Biochemist: The target is a bacterial four helix bundle protein, possibly just one domain of it: MKSYRDLEIYTLSYDLAVKVHKISLKLPKYELYEEGSQIRRSSKGITSCIVEGYGRKKYKADFTKFIIYAHASCDETILHLNFLKDTHDFIAKEIEVLFDDYNKLGSKINKFLQYIETEWN

The starting binder is a nanobody of 116 residues: QLQLVESGGGLVQAGGSLRLSCTASGSPSVMGWFRQGPGKEREFVAYIVLIVGRPYYADSVKGRFTISRDNAKNTLYLQMNSLKSEDTAVYYCAALQKDGKSSAVWGKGTRVTVSS

Predicted structure:
């Protein structure tokens, strides 16, 4: 049976959300409930939007909407990575690795949106 | 190239209001506000994901601050109500470019001083 687990964007977003979660726990206490909380929500939100979209894939408009939301959550995560890199020197190198991975994820989500637009009825 | 220009800072008495503006010269995908108070580290205030239009706020400003945008002017606003002395800071606009660059762009900041 085909599943959302067969989607590269699911697997990559899930693995990156786990990495972000672990990195966020290294932040100072005041960030745990500010930037840490926001980036945990946004990174996990990518995966949940992909799963929700796949569950509604029979309806092109719903499928497209949730994948757009997944891309939006990816952009949110990149913004928070930028802020954390610029405000917390001790974690900047770990953050830089995630930048490349999230930019790659964003591109793959965009390609998947183009696929839905052209191939889905 | 994305450039950001903030304005609207100034001196205001506690309990007062100010509205900050941030005009973008390019096509940002996400825009937000950060601030840095005297002797403090830069902290998150609010941001908005432009294609969705949904705002997010730091707990310290929820219910007092409202982020909004004017698409025609490519301008982000921060309406700050019920200002407190702890809101005194330099407020920075930040944004990501639409075409997938990883580095955020920062404005030069606008100073807000809340007097008691």
């Amino acid at each position: 049976m085909k599943s959302y687990r067969d989607l590269e964007i699911y697997t990559l977003s899930y693995d990156l959300a786990v990495k972000v979660h672990k990195i966020s726990l290294k932040l100072p206490k005041y960030e745990l409930y500010e930037e840490g909380s926001q980036i945990r929500r946004s990174s996990k939100g990518i995966t949940s939007c992909i799963v929700e979209g796949y569950g509604r894939k029979k309806y092109k408009a719903d499928f497209t909407k949730f994948i757009i939301y997944a891309h939006a959550s990816c952009d949110e995560t990149i913004l928070h990575l930028n802020f954390l890199k610029d405000t917390h020197d001790f974690i900047a190198k770990e953050i830089e690795v995630l930048f490349d991975d999230y930019n790659k994820l964003g591109s793959k989500i965009n390609k998947f949106l183009q696929y839905i637009e052209t191939e889905w009825n | 190239q994305l450039q950001l220009v903030e304005s609207g800072g100034g001196l205001v008495q506690a309990g007062g209001s100010l509205r900050l503006s941030c005009t973008a010269s390019g096509s940002p995908s996400v825009m937000g506000w950060f601030r840095q108070g005297p002797g403090k580290e830069r902290e998150f205030v609010a941001y908005i994901v432009l294609i969705v239009g949904r705002p997010y706020y730091a707990d310290s400003v929820k219910g007092r601050f409202t982020i909004s945008r004017d698409n025609a002017k490519n301008t982000l606003y921060l309406q700050m109500n019920s200002l407190k002395s702890e809101d005194t800071a330099v407020y920075y606009c930040a944004a990501l470019q639409k075409d997938g660059k990883s580095s955020a762009v920062w404005g030069k900041g606008t100073r807000v001083t809340v007097s008691s």

How does it sit on the target?

Structural biologist: It has no placement reliable enough to read contacts from. All the structures here, and all verdicts on whether binding rises, falls or holds, are computed rather than measured. Residues are numbered sequentially along each chain, not by an antibody scheme.

Biochemist: Does Y47K, at the start of the binder's CDR2 loop, strengthen or weaken the complex?

Structural biologist: It is predicted to weaken it. An aromatic ring gives way to a flexible, positive side chain, but neither version has a dependable pose, so contacts cannot explain the result.

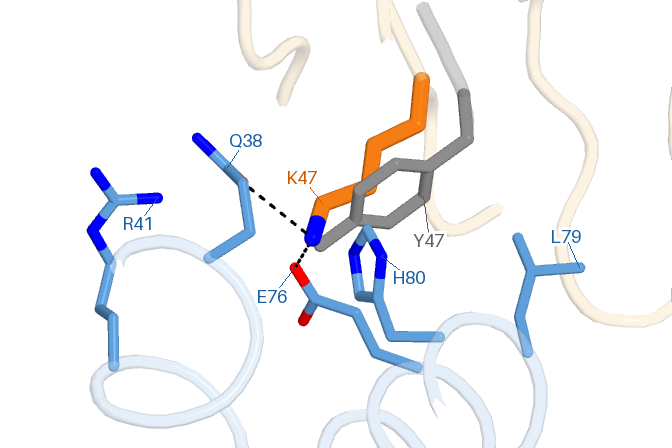
Y47K, with the old side chain in gray, the new one in orange, and target residues Gln38, Arg41, Glu76, Leu79 and His80 in blue. Dashes in these pictures mark polar contacts in a single prediction; the text follows the consensus of the predictions, so the two can differ.

Biochemist: Is V49I, in CDR2, an improvement over the starting design?

Structural biologist: No, it's a predicted step backward. Isoleucine adds a little bulk, but the placement remains uncertain, and so does the cause.

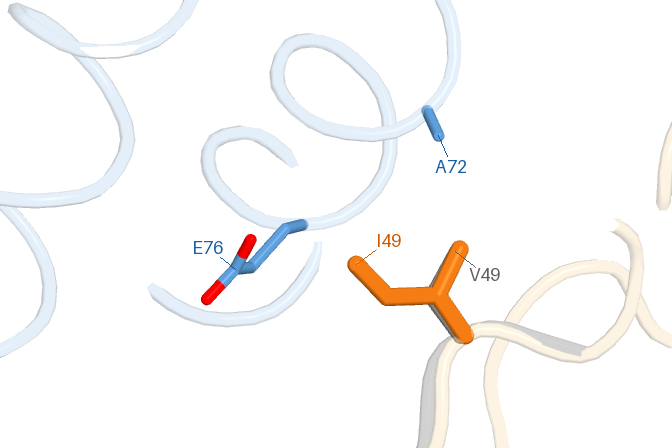
V49I with target residues Ala72 and Glu76.

Biochemist: After S102N+A104L, both in CDR3, does the binder attach better?

Structural biologist: No, it is expected to attach about as before, although contacts can now be read. Binder Asn102 hydrogen-bonds to target Asn103 and, through its backbone, to target Asn82. Binder Leu104 rests against target Asn82 and Phe83. Plausible contacts alone don't guarantee a gain, and the starting design stays.

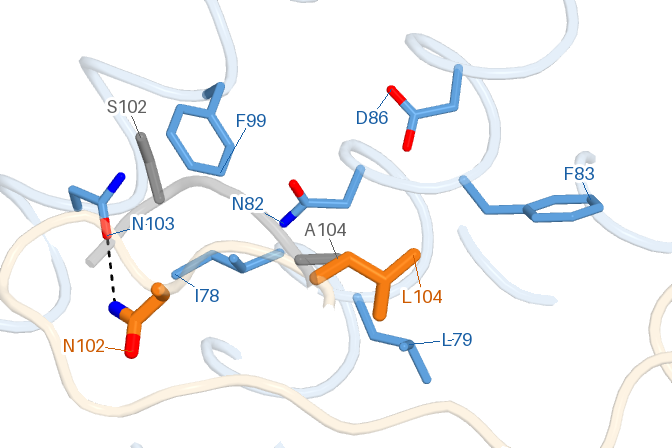
S102N+A104L with target residues including Asn82, Phe83 and Asn103.

Biochemist: Would you keep the A104S variant or drop it?

Structural biologist: Either way; predicted binding hardly shifts. The binder's small, polar serine lies against target Asn82 without a hydrogen bond. The change is not carried forward.

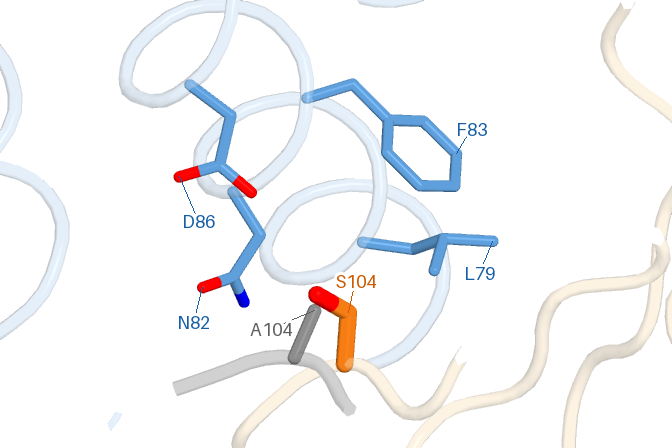
A104S with target residues Leu79, Asn82, Phe83 and Asp86.

Biochemist: Does Y56N+L96F strengthen or weaken the complex?

Structural biologist: It weakens the modelled complex. The binder loses a ring at the end of CDR2 and gains one in CDR3. With no trustworthy pose before or after, neither change can be singled out.

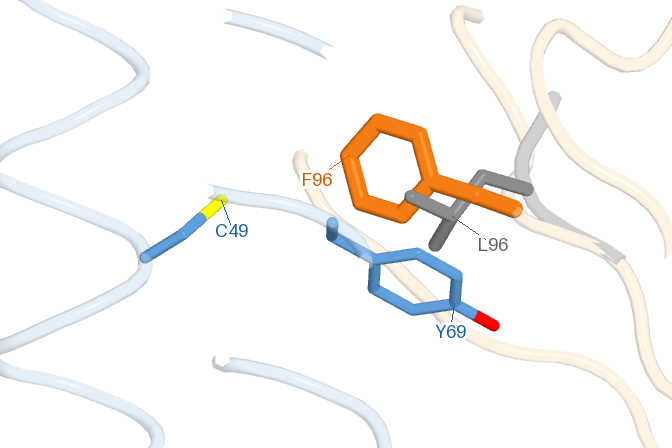
L96F, with the old binder laid onto the new pose, and target residues Cys49 and Tyr69.

Biochemist: Is V30H+A104L, pairing changes in CDR1 and CDR3, an improvement?

Structural biologist: No, the prediction is a step backward, and the placement stays unresolved. Binder Leu104 also appears in the earlier neutral pair, which casts some suspicion on the histidine without isolating its effect.

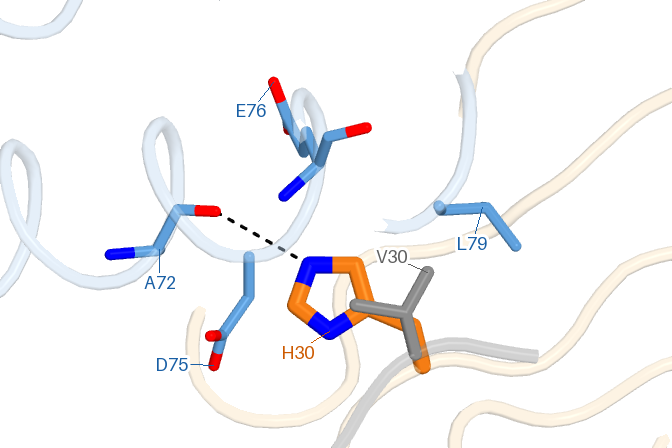
V30H with target residues Ala72, Asp75, Glu76 and Leu79.

Biochemist: Does the binder attach better after A104N?

Structural biologist: Yes, it is predicted to attach better. Binder Asn104 packs against target Leu79 and Asn82, hydrogen-bonding to Asn82 and to the backbone of Leu79. An amide reaches farther than serine's hydroxyl and offers polar bonds that leucine's side chain cannot, which may be why it suits this spot. This variant becomes the current lead.

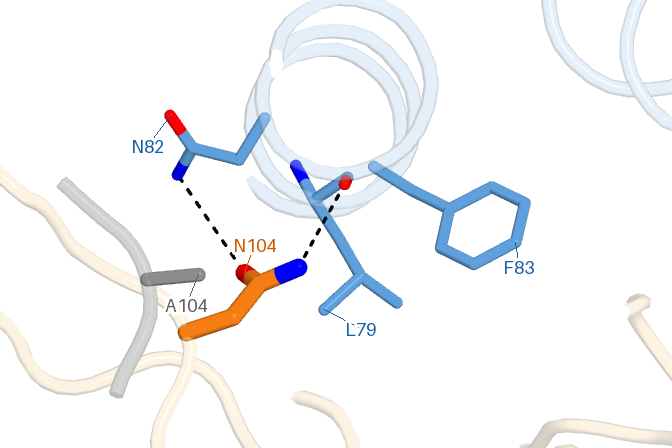
A104N with target residues Leu79, Asn82 and Phe83.

Biochemist: On that background, would you keep V49I or drop it?

Structural biologist: Drop it; predicted binding suffers. Either side chain touches target Glu76, but other contacts disappear: binder Asp59's backbone bond to target Glu34, binder Leu96 against target Leu79, and binder Lys101 against target Phe99. The extra bulk may nudge the whole binder out of position.

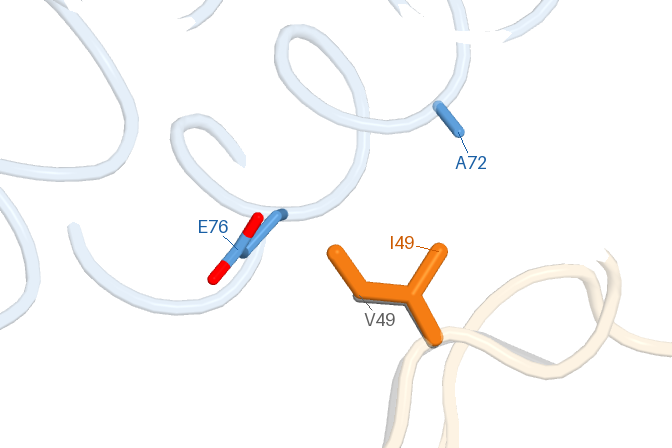
V49I with target residues Ala72 and Glu76.

Biochemist: What does Y56E+S102W do to the strength of the complex?

Structural biologist: It weakens it greatly in the prediction, and the binder no longer docks convincingly. In the current lead, binder Tyr56 lies against target Arg41 and hydrogen-bonds to it, while binder Ser102 touches target Phe99 and bonds to target Asn103. Glutamate could in principle pair with the arginine, but no such pairing can be established here.

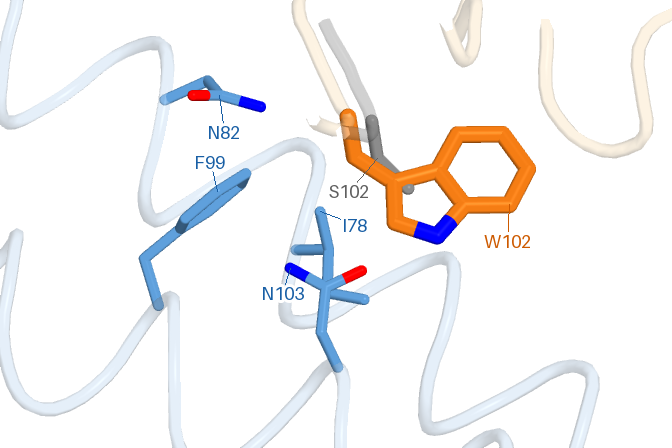
S102W with target residues Ile78, Asn82, Phe99 and Asn103.

Biochemist: Is V49L+N104S an improvement over the current lead?

Structural biologist: No, it's a large predicted step backward, leaving no reliable pose. Serine removes the binder amide that bonds to target Leu79 and Asn82, while leucine enlarges the side chain next to target Glu76. Both could contribute.

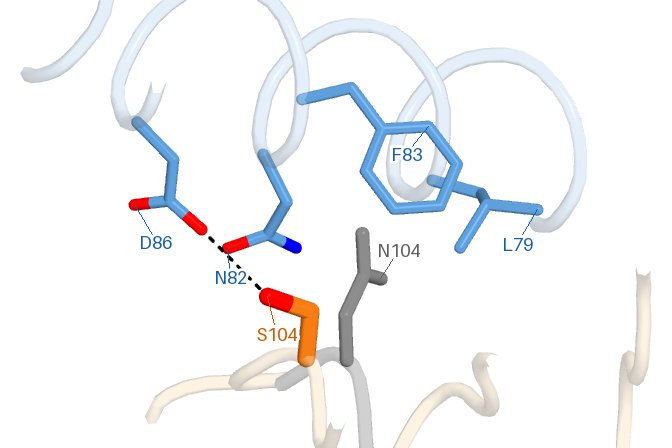
N104S with target residues Leu79, Asn82, Phe83 and Asp86.

Biochemist: With S102Y, does the binder attach better than before?

Structural biologist: No, it is expected to attach less well. The tyrosine contacts target Ile78 and Asn103, and its backbone bonds to target Asn82, but serine's hydrogen bond to Asn103 and contact with target Phe99 are gone. Binder Lys101 also leaves Phe99, and binder Asp59 loses its bond to target Glu34. A new contact between binder Val49 and target Ala72 apparently doesn't compensate.

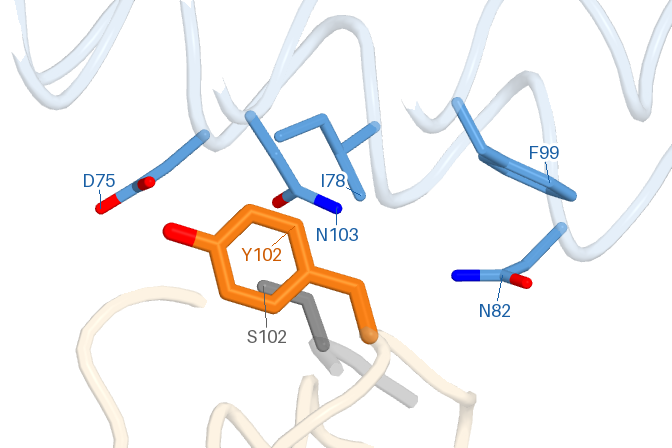
S102Y with target residues Asp75, Ile78, Asn82, Phe99 and Asn103.

Biochemist: Would you keep or drop L96Y?

Structural biologist: Drop it; computed binding suffers. Like leucine, tyrosine covers target Asp75, Ile78 and Leu79, and binder Val49 gains contact with target Ala72. However, binder Lys98 loses its packing and salt bridge with Asp75. The larger ring seems to preserve its own contacts at a neighbour's expense.

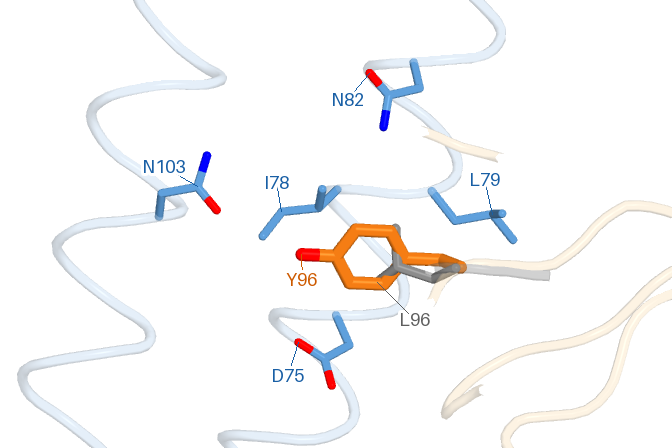
L96Y with target residues including Asp75, Ile78 and Leu79.

Biochemist: Does S102W by itself strengthen or weaken the complex?

Structural biologist: It sharply weakens the modelled complex. Serine's contacts with target Phe99 and Asn103 give way to an uncertain placement, perhaps because tryptophan is too bulky to fit. This change alone is enough for a large setback, so the earlier pair tells us little about Y56E.

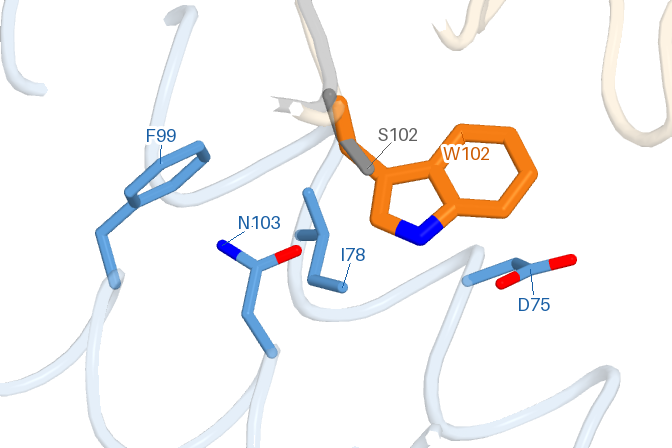
S102W with target residues Asp75, Ile78, Phe99 and Asn103.

Biochemist: Is S103N, next along the binder's CDR3, an improvement?

Structural biologist: No, it's a step backward in predicted binding. Serine only grazes target Asn82, and asparagine merely extends that light touch to target Lys85 and Phe99. Binder Ile51 picks up target Ile68, but binder Tyr47 stops packing against target Gln38, binder Leu96 leaves target Leu79, and binder Asp59 loses its bond to target Glu34. The cost appears to be indirect.

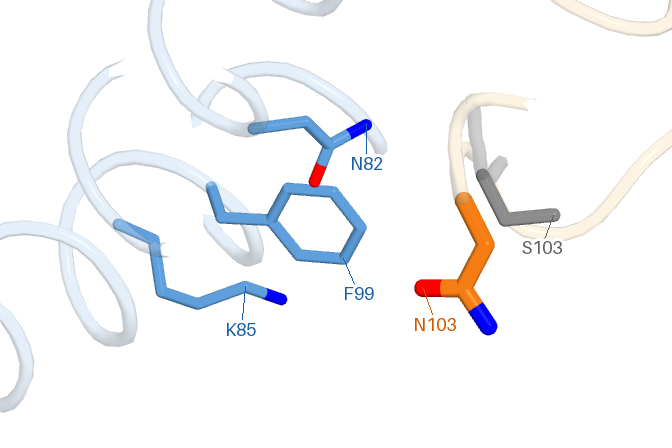
S103N with target residues Asn82, Lys85 and Phe99.

Biochemist: After Y47K+S103R, does the binder attach better?

Structural biologist: Yes, it is predicted to attach better. Binder Lys47 keeps tyrosine's hydrogen bonds to target Gln38 and His80, gives up the one to target Arg41, and replaces the one to target Glu76 with a salt bridge. Binder Arg103, like the serine before it, only skims target Asn82.

Elsewhere, binder Phe44 trades target Glu35 for His80, and binder Ile51 meets target Ile68. Binder Asp59 loses its backbone bond to target Glu34, but also escapes that residue's like charge. The salt bridge is an appealing explanation, though this pair cannot separate the changes. Both join A104N in the current lead.

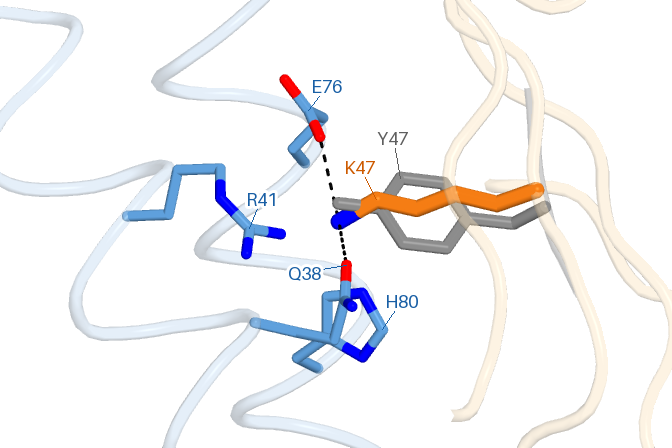
Y47K with target residues Gln38, Arg41, Glu76 and His80.

Biochemist: In this setting, would you keep S102Y or drop it?

Structural biologist: Drop it; predicted binding suffers again. This time the tyrosine retains contact with target Phe99, along with packing against target Ile78 and Asn103 and a backbone bond to target Asn82. It still lacks serine's hydrogen bond to Asn103, suggesting that a small, well-placed polar group matters more here than added surface.

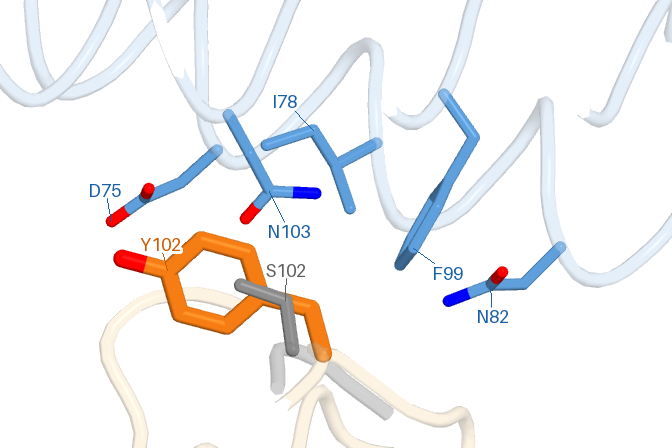
S102Y with target residues Asp75, Ile78, Asn82, Phe99 and Asn103.

Biochemist: Does V52I+R54E, in CDR2, strengthen or weaken the complex?

Structural biologist: It is predicted to strengthen it. Binder Ile52 rests on target Tyr69, as valine does, and neither arginine nor glutamate at binder position 54 holds a steady target contact. The hydrogen bond from binder Asn104 to target Asn82, seen earlier, is regained. A snugger hydrophobic fit or the altered charge might help, but the contacts don't settle which. Both changes enter the current lead.

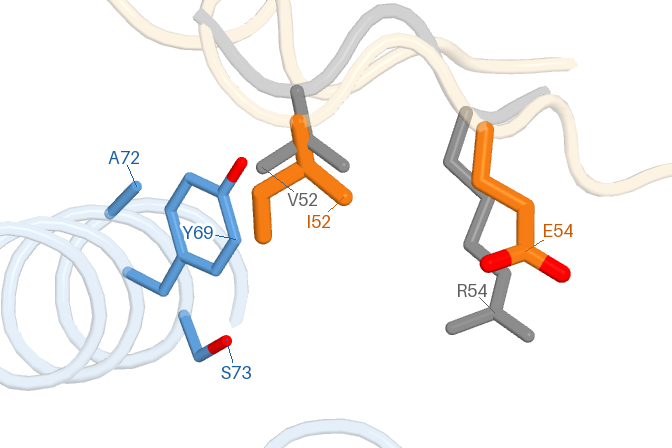
V52I+R54E with target residues Tyr69, Ala72 and Ser73.

Biochemist: Is K47Y, restoring the original tyrosine, an improvement over the current lead?

Structural biologist: No, it's a predicted step backward. Tyrosine hydrogen-bonds to target Gln38, Arg41, Glu76 and His80, and removes lysine's positive charge from beside Arg41. Binder Phe44 and Ile52 also gain contacts with target Glu35 and Ala72, respectively. But the salt bridge to Glu76 is lost, and binder Asp59 again approaches the like-charged target Glu34.

This reversal isolates lysine as the favored residue here. Since Y47K fares worse in the starting design, its salt bridge probably pays off only when the rest of the binder positions it suitably.

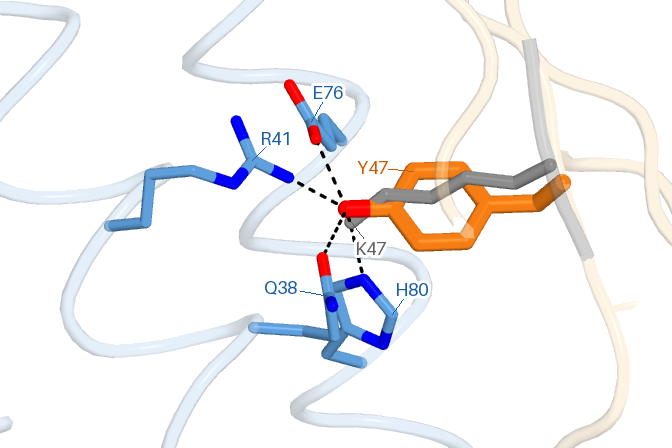
K47Y with target residues Gln38, Arg41, Glu76 and His80.

Biochemist: Which design comes out best overall?

Structural biologist: The one carrying Y47K+V52I+R54E+S103R+A104N: QLQLVESGGGLVQAGGSLRLSCTASGSPSVMGWFRQGPGKEREFVAKIVLIIGEPYYADSVKGRFTISRDNAKNTLYLQMNSLKSEDTAVYYCAALQKDGKSRNVWGKGTRVTVSS

Its predicted binding is far better than the starting design's, though confidence in the modelled interface is only moderate.

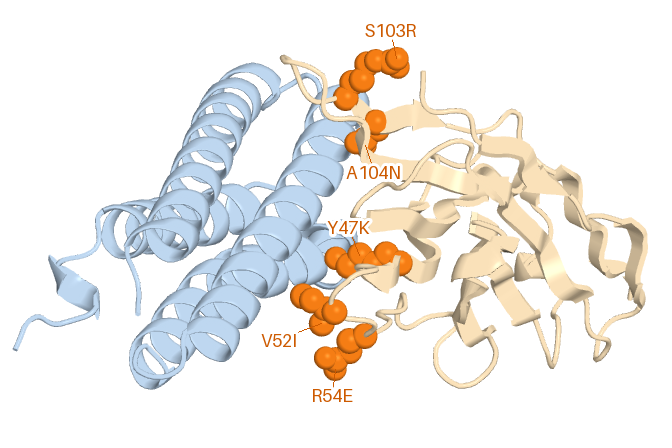
The whole final complex, with the target in pale blue, the binder in pale orange, and the side chains that differ from the start as orange spheres.

Biochemist: So what does this target want from a binder?

Structural biologist: The predictions favor hydrophobic cover for its helical surface. Binder Val30, Phe34 and Leu96 gather on target Leu79, while binder Phe34, Arg42 and Trp106 meet target Phe83. Binder Val49 fits against target Ala72 and Glu76, and binder Ile51 and Ile52 lie on target Tyr69.

Around that packing, they favor well-matched polar partners. The best supported are an asparagine at binder position 104, bonding to target Asn82 and the Leu79 backbone, and, in the improved background, a lysine at binder position 47 pairing with target Glu76. Binder Ser29 and Lys98 engage target Asp75, binder Tyr56 bonds to target Arg41, and the small binder Ser102 bonds to target Asn103.

They disfavor enlarging binder Val49, putting tyrosine at binder position 96 or asparagine at 103, and placing a large aromatic at 102, especially tryptophan. On this surface, a side chain is expected to help when it suits its target partner and lets the key contacts around it survive.